# Side-chain substitutions in a minibinder against a cupin domain

The target is an (S)-ureidoglycine aminohydrolase cupin domain-containing protein, with this sequence: MSDRLIRFDKAAMEPETGAPDKAKVRSGRPTQKTWNFEDDGNGLFAGIWESSAGEWDVEYTEWEFFHILEGVSVLTEEGGEPVKLTAGDSFVIRPGFKGRWRVVEPTKKHYVVKV

The starting design is a 77-residue minibinder: MSKKFRKALKEVVKNRKKGFGVFQGQTKLDERMVLAFLKYAFDNKDEEAYKYFAKRGFSEKYAKKAIKAYREELKKQ

Structure prediction before any mutation:
Amino acid sequence: MSDRLIRFDKAAMEPETGAPDKAKVRSGRPTQKTWNFEDDGNGLFAGIWESSAGEWDVEYTEWEFFHILEGVSVLTEEGGEPVKLTAGDSFVIRPGFKGRWRVVEPTKKHYVVKV
Amino acid sequence: MSKKFRKALKEVVKNRKKGFGVFQGQTKLDERMVLAFLKYAFDNKDEEAYKYFAKRGFSEKYAKKAIKAYREELKKQ
């Protein structure tokens, strides 16, 4: 497979593990794993993200497209209505989004991020 | 990448004030994002560069340090 065509193969790399700052966590002990397969050096990222159950504050300065592969999450913008996220759903989050991500059942997504 | 520049990257990531989006707590990915910001800032006037960093949750103090360290890193090439 050439450098110009990249398969999202989790077995081919070790993920980076992380968790939101404790001050931003509203409930649970959510942790995330990210397999980042694309990094053009100019702020374009693409890969697979997974999170265990929990709820934390988010505030986006990046643009993100995502497609939910598995699980149940709820995304709520401040002042807005909760939006349920389940397998097959696709969304764009634009810079300035501030709210909460609640993982109800462990959630997996494909993402593309532009910073 | 020099020891000084790596330290500046870690400091700017550690002291980010907002922008807790997709890569929260994933330090290596956050450093890659900051490197992308520095490449953009290199091509702009200092005031515009600081504004660009501020919009992305970075303090002016640490943005200035990172920009300075990046410029020094480029001189070694």
């Amino acid at each position: 497979m050439s450098d110009r065509l990249i398969r999202f193969d989790k077995a081919a790399m070790e993920p980076e593990t992380g968790a939101p700052d404790k001050a931003k966590v509203r409930s649970g002990r959510p942790t995330q794993k990210t397999w980042n397969f694309e990094d053009d050096g100019n702020g374009l990222f693409a890969g697979i993200w997974e999170s265990s159950a929990g709820e934390w504050d988010v505030e986006y300065t990046e643009w993100e497209f995502f497609h939910i592969l598995e699980g149940v999450s709820v995304l709520t913008e401040e002042g807005g209505e909760p939006v349920k996220l389940t397998a097959g759903d696709s969304f764009v989050i634009r810079p300035g989004f501030k709210g909460r991500w609640r993982v109800v059942e462990p959630t997996k997504k494909h993402y593309v991020v532009k910073v | 990448m020099s020891k000084k520049f790596r330290k500046a990257l870690k400091e700017v990531v550690k002291n980010r004030k907002k922008g807790f989006g997709v890569f929260q707590g994933q330090t290596k990915l956050d450093e890659r994002m900051v490197l992308a910001f520095l490449k953009y800032a290199f091509d702009n006037k200092d005031e515009e560069a600081y504004k660009y960093f501020a919009k992305r949750g970075f303090s002016e103090k640490y943005a200035k340090k990172a920009i300075k360290a990046y410029r020094e890193e480029l001189k070694k090439q």

The site spans several of the target's strands and loops. It includes the stretch from Glu16 to Asp21, strand residues such as Thr34, Asn36 and Phe45, loops around Asn42 and from Val58 to Glu62, and the chain's end at Val115. The binder faces it mainly with a long loop and its second helix.

All structures and effects here come from computation, not from experiment. Each mutant is built on the baseline, the best design so far, and compared with it. Substitutions always refer to the binder.

## Glutamine 26 to glycine

In our computational screen, glutamine 26 to glycine is predicted to weaken binding greatly. In the binder's loop, Gln26 lies against the target's Glu16 and hydrogen-bonds to its backbone and to Thr34. The mutant cannot be placed reliably on the target. Removing the side chain probably costs an anchor and loosens the loop.

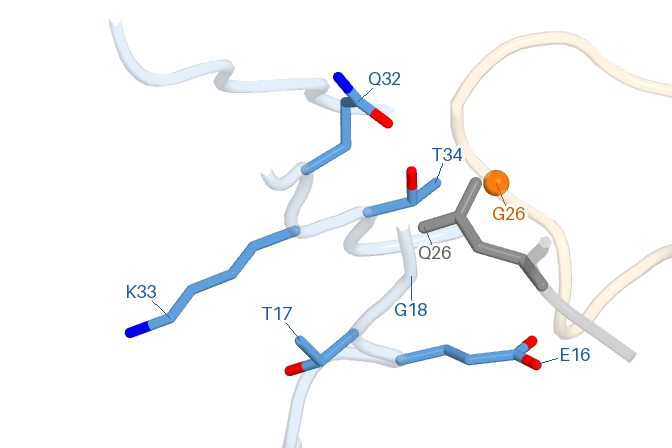
Glutamine 26 to glycine, overlaid on the baseline pose near Glu16 and Thr34, with the old side chain gray, the new residue orange and target residues blue. Only one of the repeated predictions is pictured each time, with dashes for its possible hydrogen bonds; the text goes by what most predictions agree on, which may be fewer bonds.

## Leucine 29 to tyrosine

Here's the takeaway for leucine 29 to tyrosine: predicted binding deteriorates sharply. Leu29, in the second helix, rests on the target's Thr34 and Asn36 while its backbone hydrogen-bonds to Glu16. With tyrosine, no dependable binding mode emerges. A rigid ring with a polar tip may fit poorly where leucine sits.

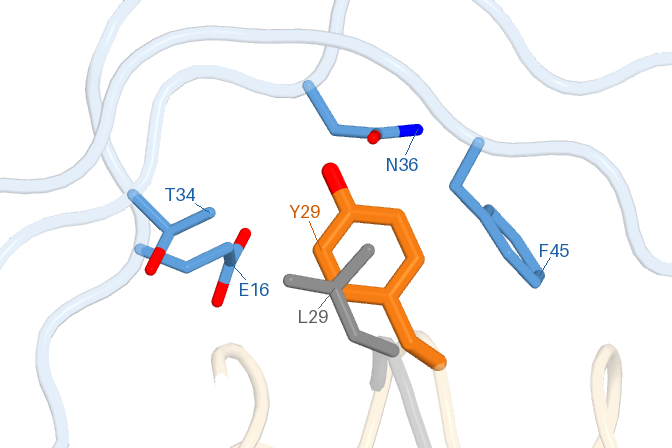
Leucine 29 to tyrosine, with the target's Glu16, Thr34, Asn36 and Phe45.

## Glutamine 26 to methionine, phenylalanine 37 to leucine and tyrosine 40 to glutamine

For these three substitutions together, predicted binding is higher, and the mutant becomes the baseline. Met26 gives up glutamine's hydrogen bonds but lies along the target's Glu16 to Gly18 and Gln32 to Thr34, as suits a flexible, nonpolar chain. Leu37 preserves phenylalanine's contact with the target's Val115. Gln40 hydrogen-bonds to the target's backbone at Asn42 and Val115, whereas tyrosine had no lasting partner.

The binder's loop also shifts: Phe20 leaves the target's Lys24 and Glu59 for Glu62 and Val115, and Gly19 replaces Arg16 in bonding to Thr61. No single substitution can be given the credit.

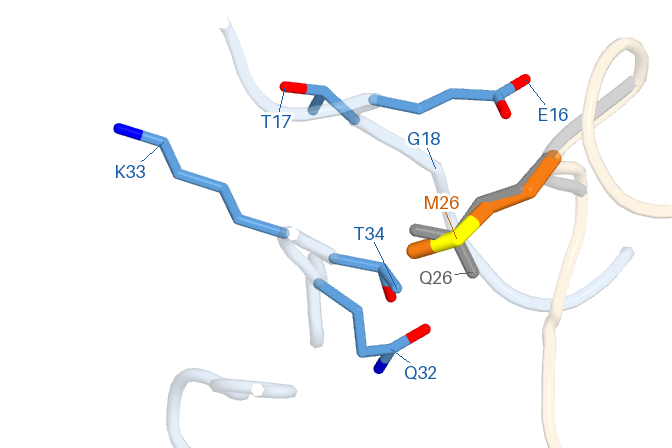
Glutamine 26 to methionine, with the target's Glu16 to Gly18 and Gln32 to Thr34.

## Alanine 36 to valine

Within the binder, the alanine 36 to valine change decreases predicted affinity. Ala36, in the second helix, touches the target's Asn42, and valine also reaches Gly43 and Val115. However, the binder's Gln40 loses its bond to Asn42, and Phe20 leaves Val115. The branched side chain may crowd its neighbors out of useful contacts.

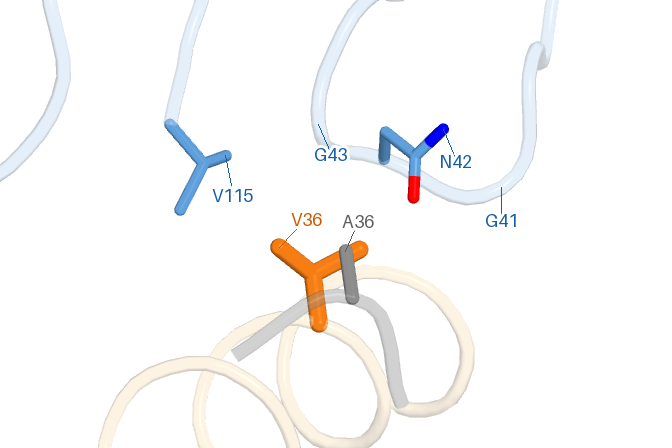
Alanine 36 to valine, with the target's Gly41, Asn42, Gly43 and Val115.

## Glycine 25 to methionine

The binder bearing glycine 25 to methionine is expected to engage the target less tightly than the baseline does. Gly25, in the loop, only grazes the target's Thr17 to Ala19. Methionine finds no stable partner, while the binder's Met26 loses Thr17 and Gly19 loses Thr61. A side chain here seems to disturb the loop's shape.

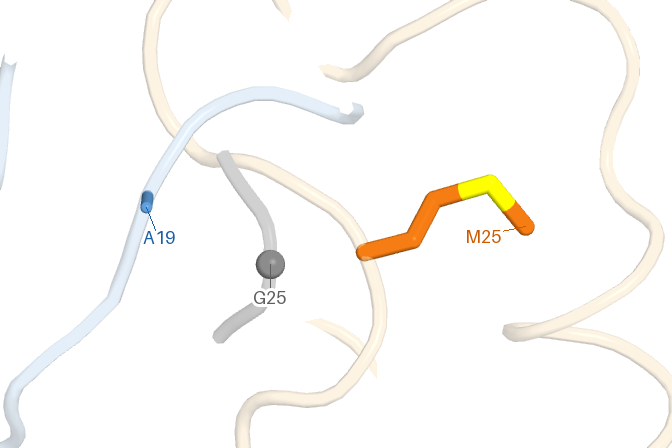
Glycine 25 to methionine, beside the target's Ala19.

## Glutamine 24 to glycine

Our screen predicts that glutamine 24 to glycine leaves binding about unchanged, and the baseline stays. Gln24 shares a backbone hydrogen bond with the target's Ala19 and leans on Pro20 and Trp56, whereas glycine merely brushes Ala19 and Pro20. These contacts may be worth little, or may be offset as the binder's Arg32 settles against Asp39 and Lys39 bonds to Gly41.

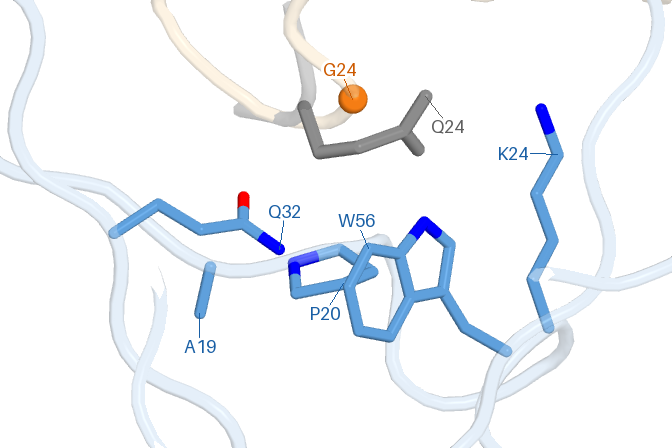
Glutamine 24 to glycine, near the target's Ala19, Pro20 and Trp56.

## Methionine 26 to lysine, leucine 29 to glutamate and methionine 33 to glutamate

The takeaway for this trio is that predicted binding deteriorates severely. The model finds no trustworthy arrangement of the complex. Three nonpolar interface residues become charged, including Met33, which normally meets the target's Phe45, Glu62 and Val115. Burying charges is costly, and the new glutamates would lie near acidic target residues, but the individual effects cannot be separated.

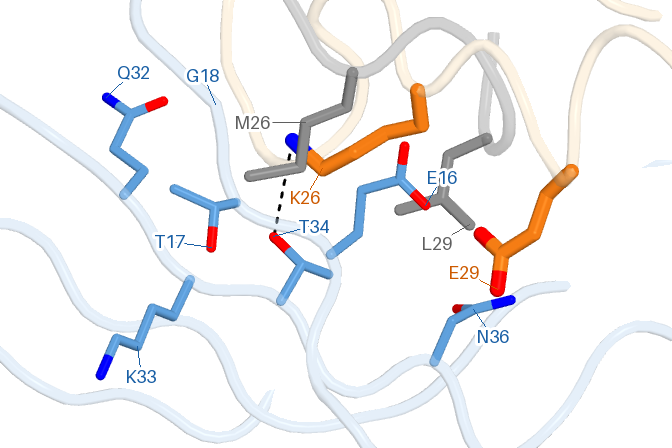
Methionine 26 to lysine and leucine 29 to glutamate, near the target's Glu16, Thr34 and Asn36.

## Glycine 19 to isoleucine

For glycine 19 to isoleucine, computed binding is lower. The backbone of Gly19 hydrogen-bonds to the target's Thr61. Isoleucine loses that bond and only skims Lys24, Asp57 and Glu59, although the binder's Gln24 gains a bond to the backbone of Asp57. A branched residue probably restricts a bend that glycine makes easily.

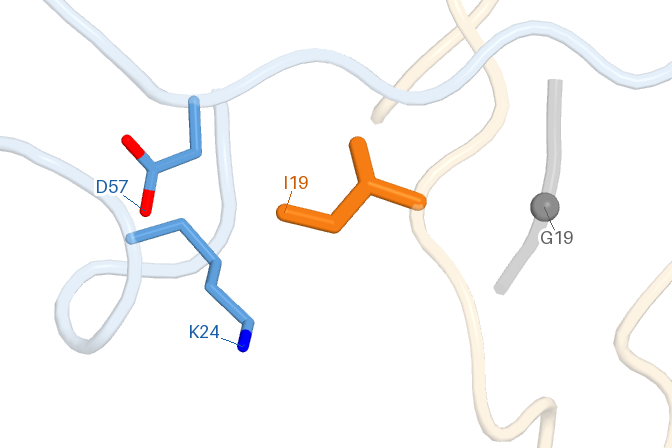
Glycine 19 to isoleucine, with the old binder overlaid on the new pose near the target's Lys24 and Asp57.

## Valine 22 to tyrosine

The valine 22 to tyrosine change decreases the binder's modelled affinity. Val22 nestles against the target's Glu62, Glu64 and Val113, with a backbone hydrogen bond to Glu62. Tyrosine still touches Glu62 and bonds to Thr61, but gives up the rest. The ring appears too large for valine's niche.

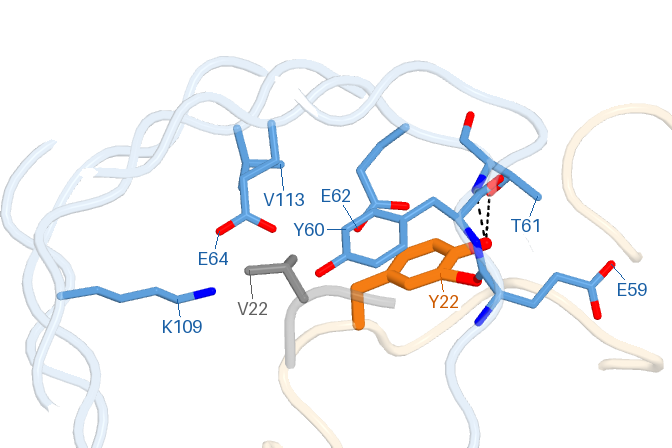
Valine 22 to tyrosine, with the target's Thr61, Glu62, Glu64 and Val113.

## Leucine 29 to histidine

With leucine 29 to histidine, the binder is predicted to hold the target less tightly than the baseline does. Histidine keeps leucine's contacts and adds a hydrogen bond to the target's Glu16. Farther away, the binder's Gly19 switches from Thr61 to Glu59, and Phe20 loses Glu62 and Val115. The extra bond may not repay this shift or the cost of burying a polar ring.

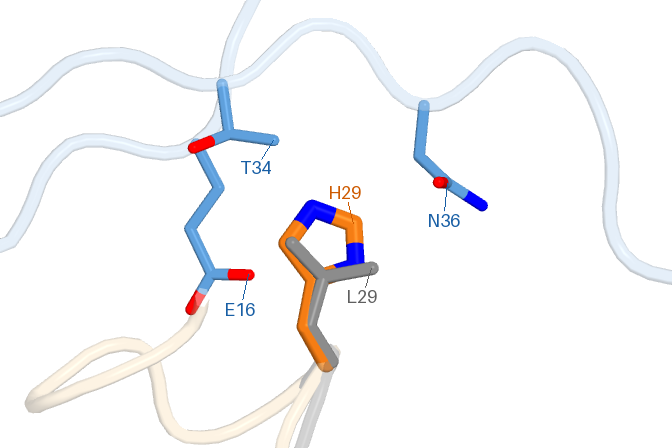
Leucine 29 to histidine, with the target's Glu16, Thr34 and Asn36.

## Glycine 21 to lysine

In the screen, glycine 21 to lysine is predicted to weaken binding drastically. The backbone of Gly21 hydrogen-bonds to the target's Glu59 and Glu62. Lysine might seem a natural partner for these acids, yet the mutant has no credible docked position. The close backbone approach probably depends on having no side chain.

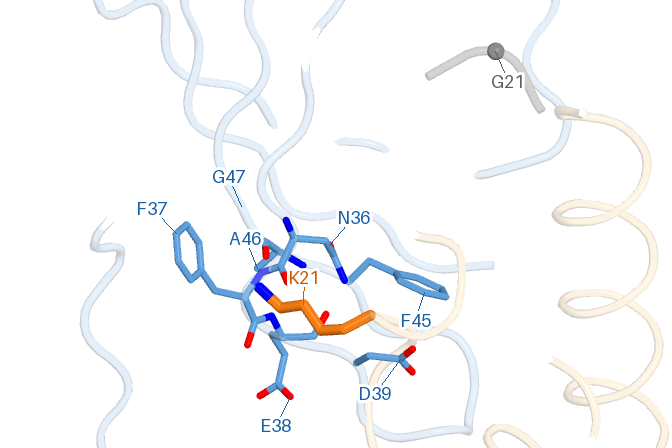
Glycine 21 to lysine, overlaid on the baseline pose, with the target's Asn36 to Asp39 and Phe45 to Gly47.

## Glycine 25 to leucine

Here's the takeaway for glycine 25 to leucine: modelled binding falls steeply. Unlike glycine, leucine presses against the target's Ala19, Pro20 and Asp21. The binder's Val22 and Phe23 gain contact with Trp49, but Val22 leaves Glu62 and Gly19 leaves Thr61. As with methionine, added bulk seems to pull the loop out of place.

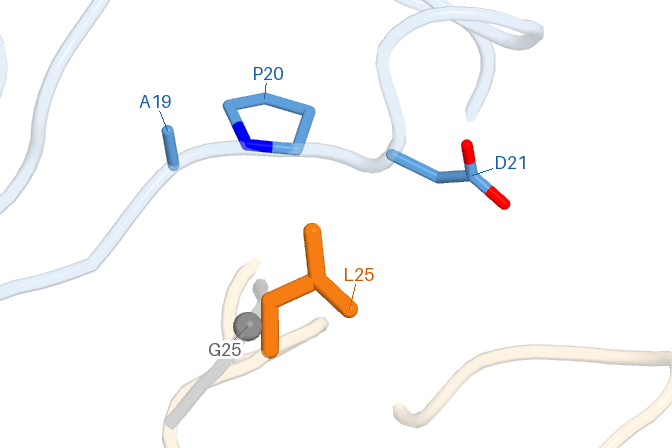
Glycine 25 to leucine, with the target's Ala19, Pro20 and Asp21.

## Glycine 21 to asparagine, lysine 39 to histidine and arginine 56 to tyrosine

For this combination, predicted binding is much lower, and the placement of the binder is uncertain. In the baseline, Lys39 only just reaches the target's Gly41 and Asn42, and Arg56, in the third helix, only just reaches Thr61. Losing Gly21 is the likeliest cause, given the lysine result, though this mutant does not isolate it.

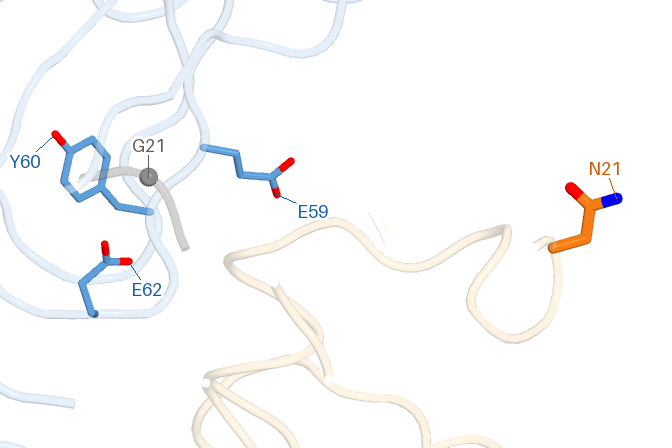
Glycine 21 to asparagine, overlaid on the baseline pose near the target's Glu59, Tyr60 and Glu62.

## Methionine 26 to asparagine, leucine 37 to lysine and arginine 56 to asparagine

Together, these changes greatly decrease predicted affinity. Asn26 abandons methionine's broad contact and only grazes the target's Asp21. Lys37 still meets Val115, and Asn56 remains marginal at Thr61. The binder's Gly21, Gln24 and Thr27 lose backbone bonds to Glu59, Ala19 and Glu16, respectively. The short, polar residue at 26 is a plausible culprit, but it is not tested alone.

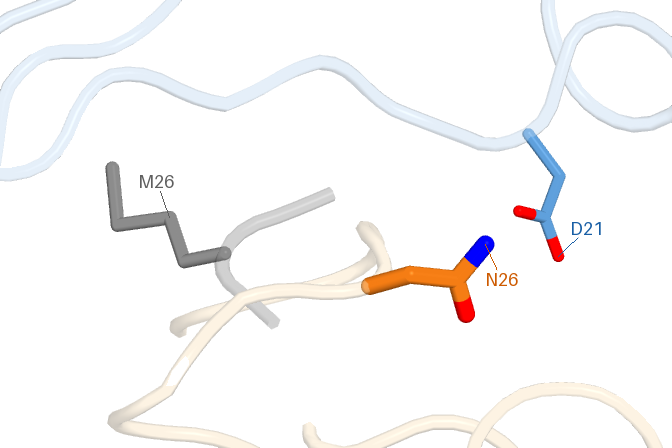
Methionine 26 to asparagine, with the old binder overlaid on the new pose near the target's Asp21.

## Glycine 21 to arginine

The binder bearing glycine 21 to arginine is expected to engage the target far less tightly than the baseline does. Arginine hardly reaches the target's Glu59, and glycine's backbone bonds to Glu59 and Glu62 vanish. The binder's Lys18 also loses its salt bridge to Glu59, and Gly19 its bond to Thr61. Again, backbone fit seems to outweigh complementary charge.

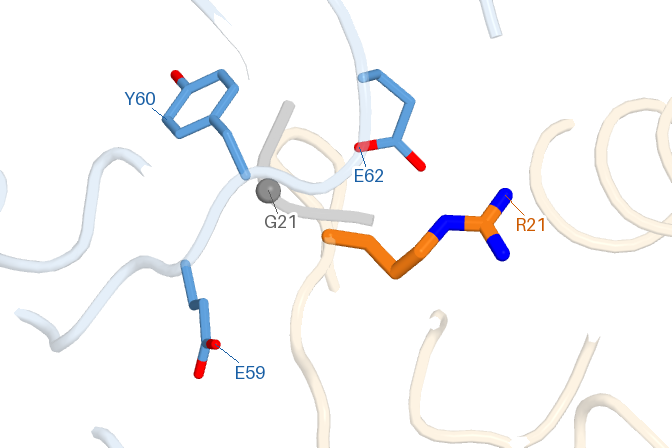
Glycine 21 to arginine, with the target's Glu59, Tyr60 and Glu62.

## Leucine 29 to arginine

Our screen predicts that leucine 29 to arginine weakens binding substantially. Arginine retains the target's Asn36 but loses Thr34 and the backbone bond to Glu16. In the binder's loop, Gly19 and Gly21 lose their bonds to Thr61 and Glu59. Every replacement tried here is more polar than leucine, which suggests a preference for a compact, nonpolar side chain.

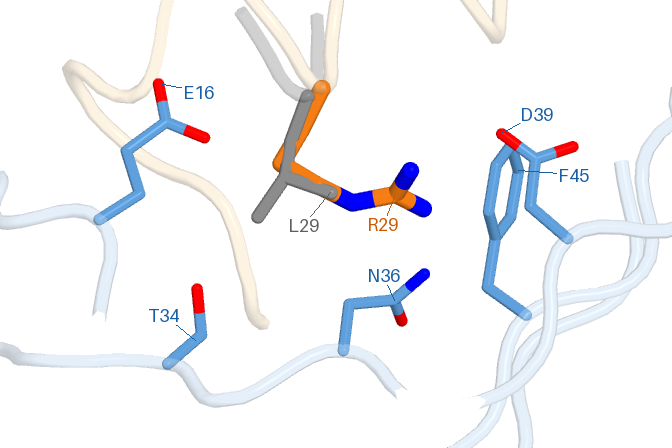
Leucine 29 to arginine, with the target's Glu16, Thr34, Asn36, Asp39 and Phe45.

## Asparagine 44 to leucine

The takeaway for asparagine 44 to leucine is that predicted binding improves, and this mutant becomes the baseline. Neither residue, in the loop after the second helix, makes lasting contact with the target. The binder's Lys39 now touches the target's Gly41 and bonds to its backbone, while Gly19 loses Thr61. The contacts do not explain the gain, which may be indirect.

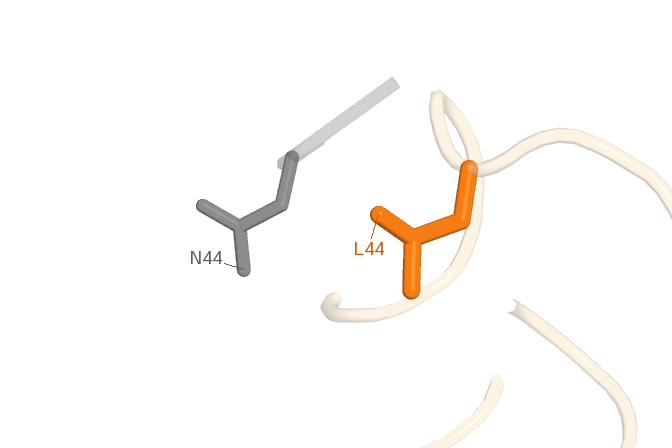
Asparagine 44 to leucine, with the old binder overlaid on the new pose and no target residue close enough to draw.

## Lysine 39 to tryptophan

For lysine 39 to tryptophan, computed binding is higher, and the substitution is kept. Tryptophan trades lysine's contact with the target's Gly41 for contact with Asn42, where its broad ring may cover more surface. The binder's Arg16 and Arg56 gain hydrogen bonds to Thr61, while Lys18 loses its salt bridge to Glu59 and Phe20 loses side-chain contact with Glu62 and Val115. The benefit may therefore not be purely local.

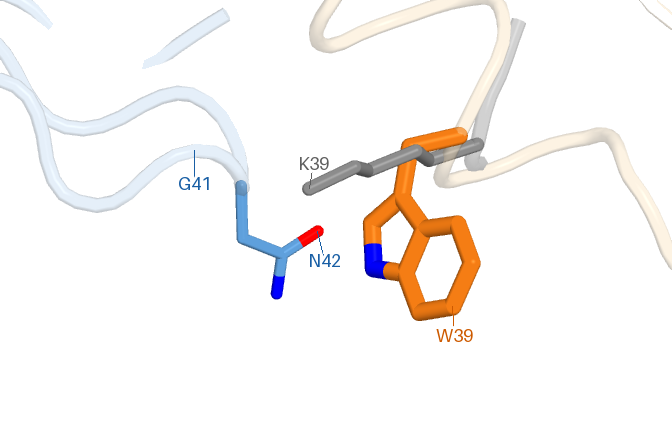
Lysine 39 to tryptophan, with the target's Gly41 and Asn42.

## The resulting design

The tryptophan mutant is the best design overall, with a confidently modelled interface and far better predicted binding than the starting design. It carries Met26, Leu37, Trp39, Gln40 and Leu44.

Its sequence is: MSKKFRKALKEVVKNRKKGFGVFQGMTKLDERMVLALLWQAFDLKDEEAYKYFAKRGFSEKYAKKAIKAYREELKKQ

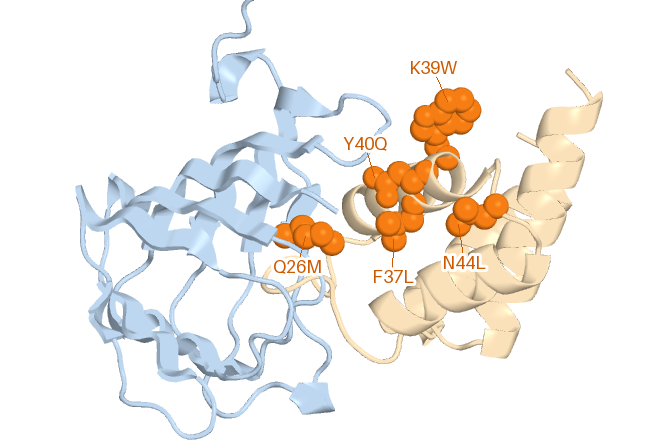
The whole final complex, with the target pale blue, the binder pale orange and the side chains that differ from the start as orange spheres.

## What this target wants from a binder

The predictions favor a loop that brings its backbone close to the target's Glu59 to Glu62. That means glycine at binder positions 19, 21 and 25, and compact valine over tyrosine at 22. Phe23, never varied, sits among the target's Thr34, Trp49 and Tyr111, while the Gln24 side chain appears dispensable.

At the center, they favor a long, uncharged side chain at 26 and leucine at 29, with the backbone of binder residues 27 to 29 bonding to the target's Glu16. The binder's Arg32 forms a salt bridge with Asp39, and Met33 covers Phe45 and Val115.

Near the target's Asn42 and Val115, the favored design has small Ala36, nonpolar Leu37, aromatic Trp39 and hydrogen-bonding Gln40, although Leu37 and Gln40 arrive only together with Met26. Leu44 helps in the models without touching the target.

The predictions disfavor side chains on the loop glycines, extra bulk at 22 or 36, and polar or charged replacements for Leu29. They also disfavor adding positive charge simply because acids lie nearby, and gaining a local contact at the expense of the surrounding fit.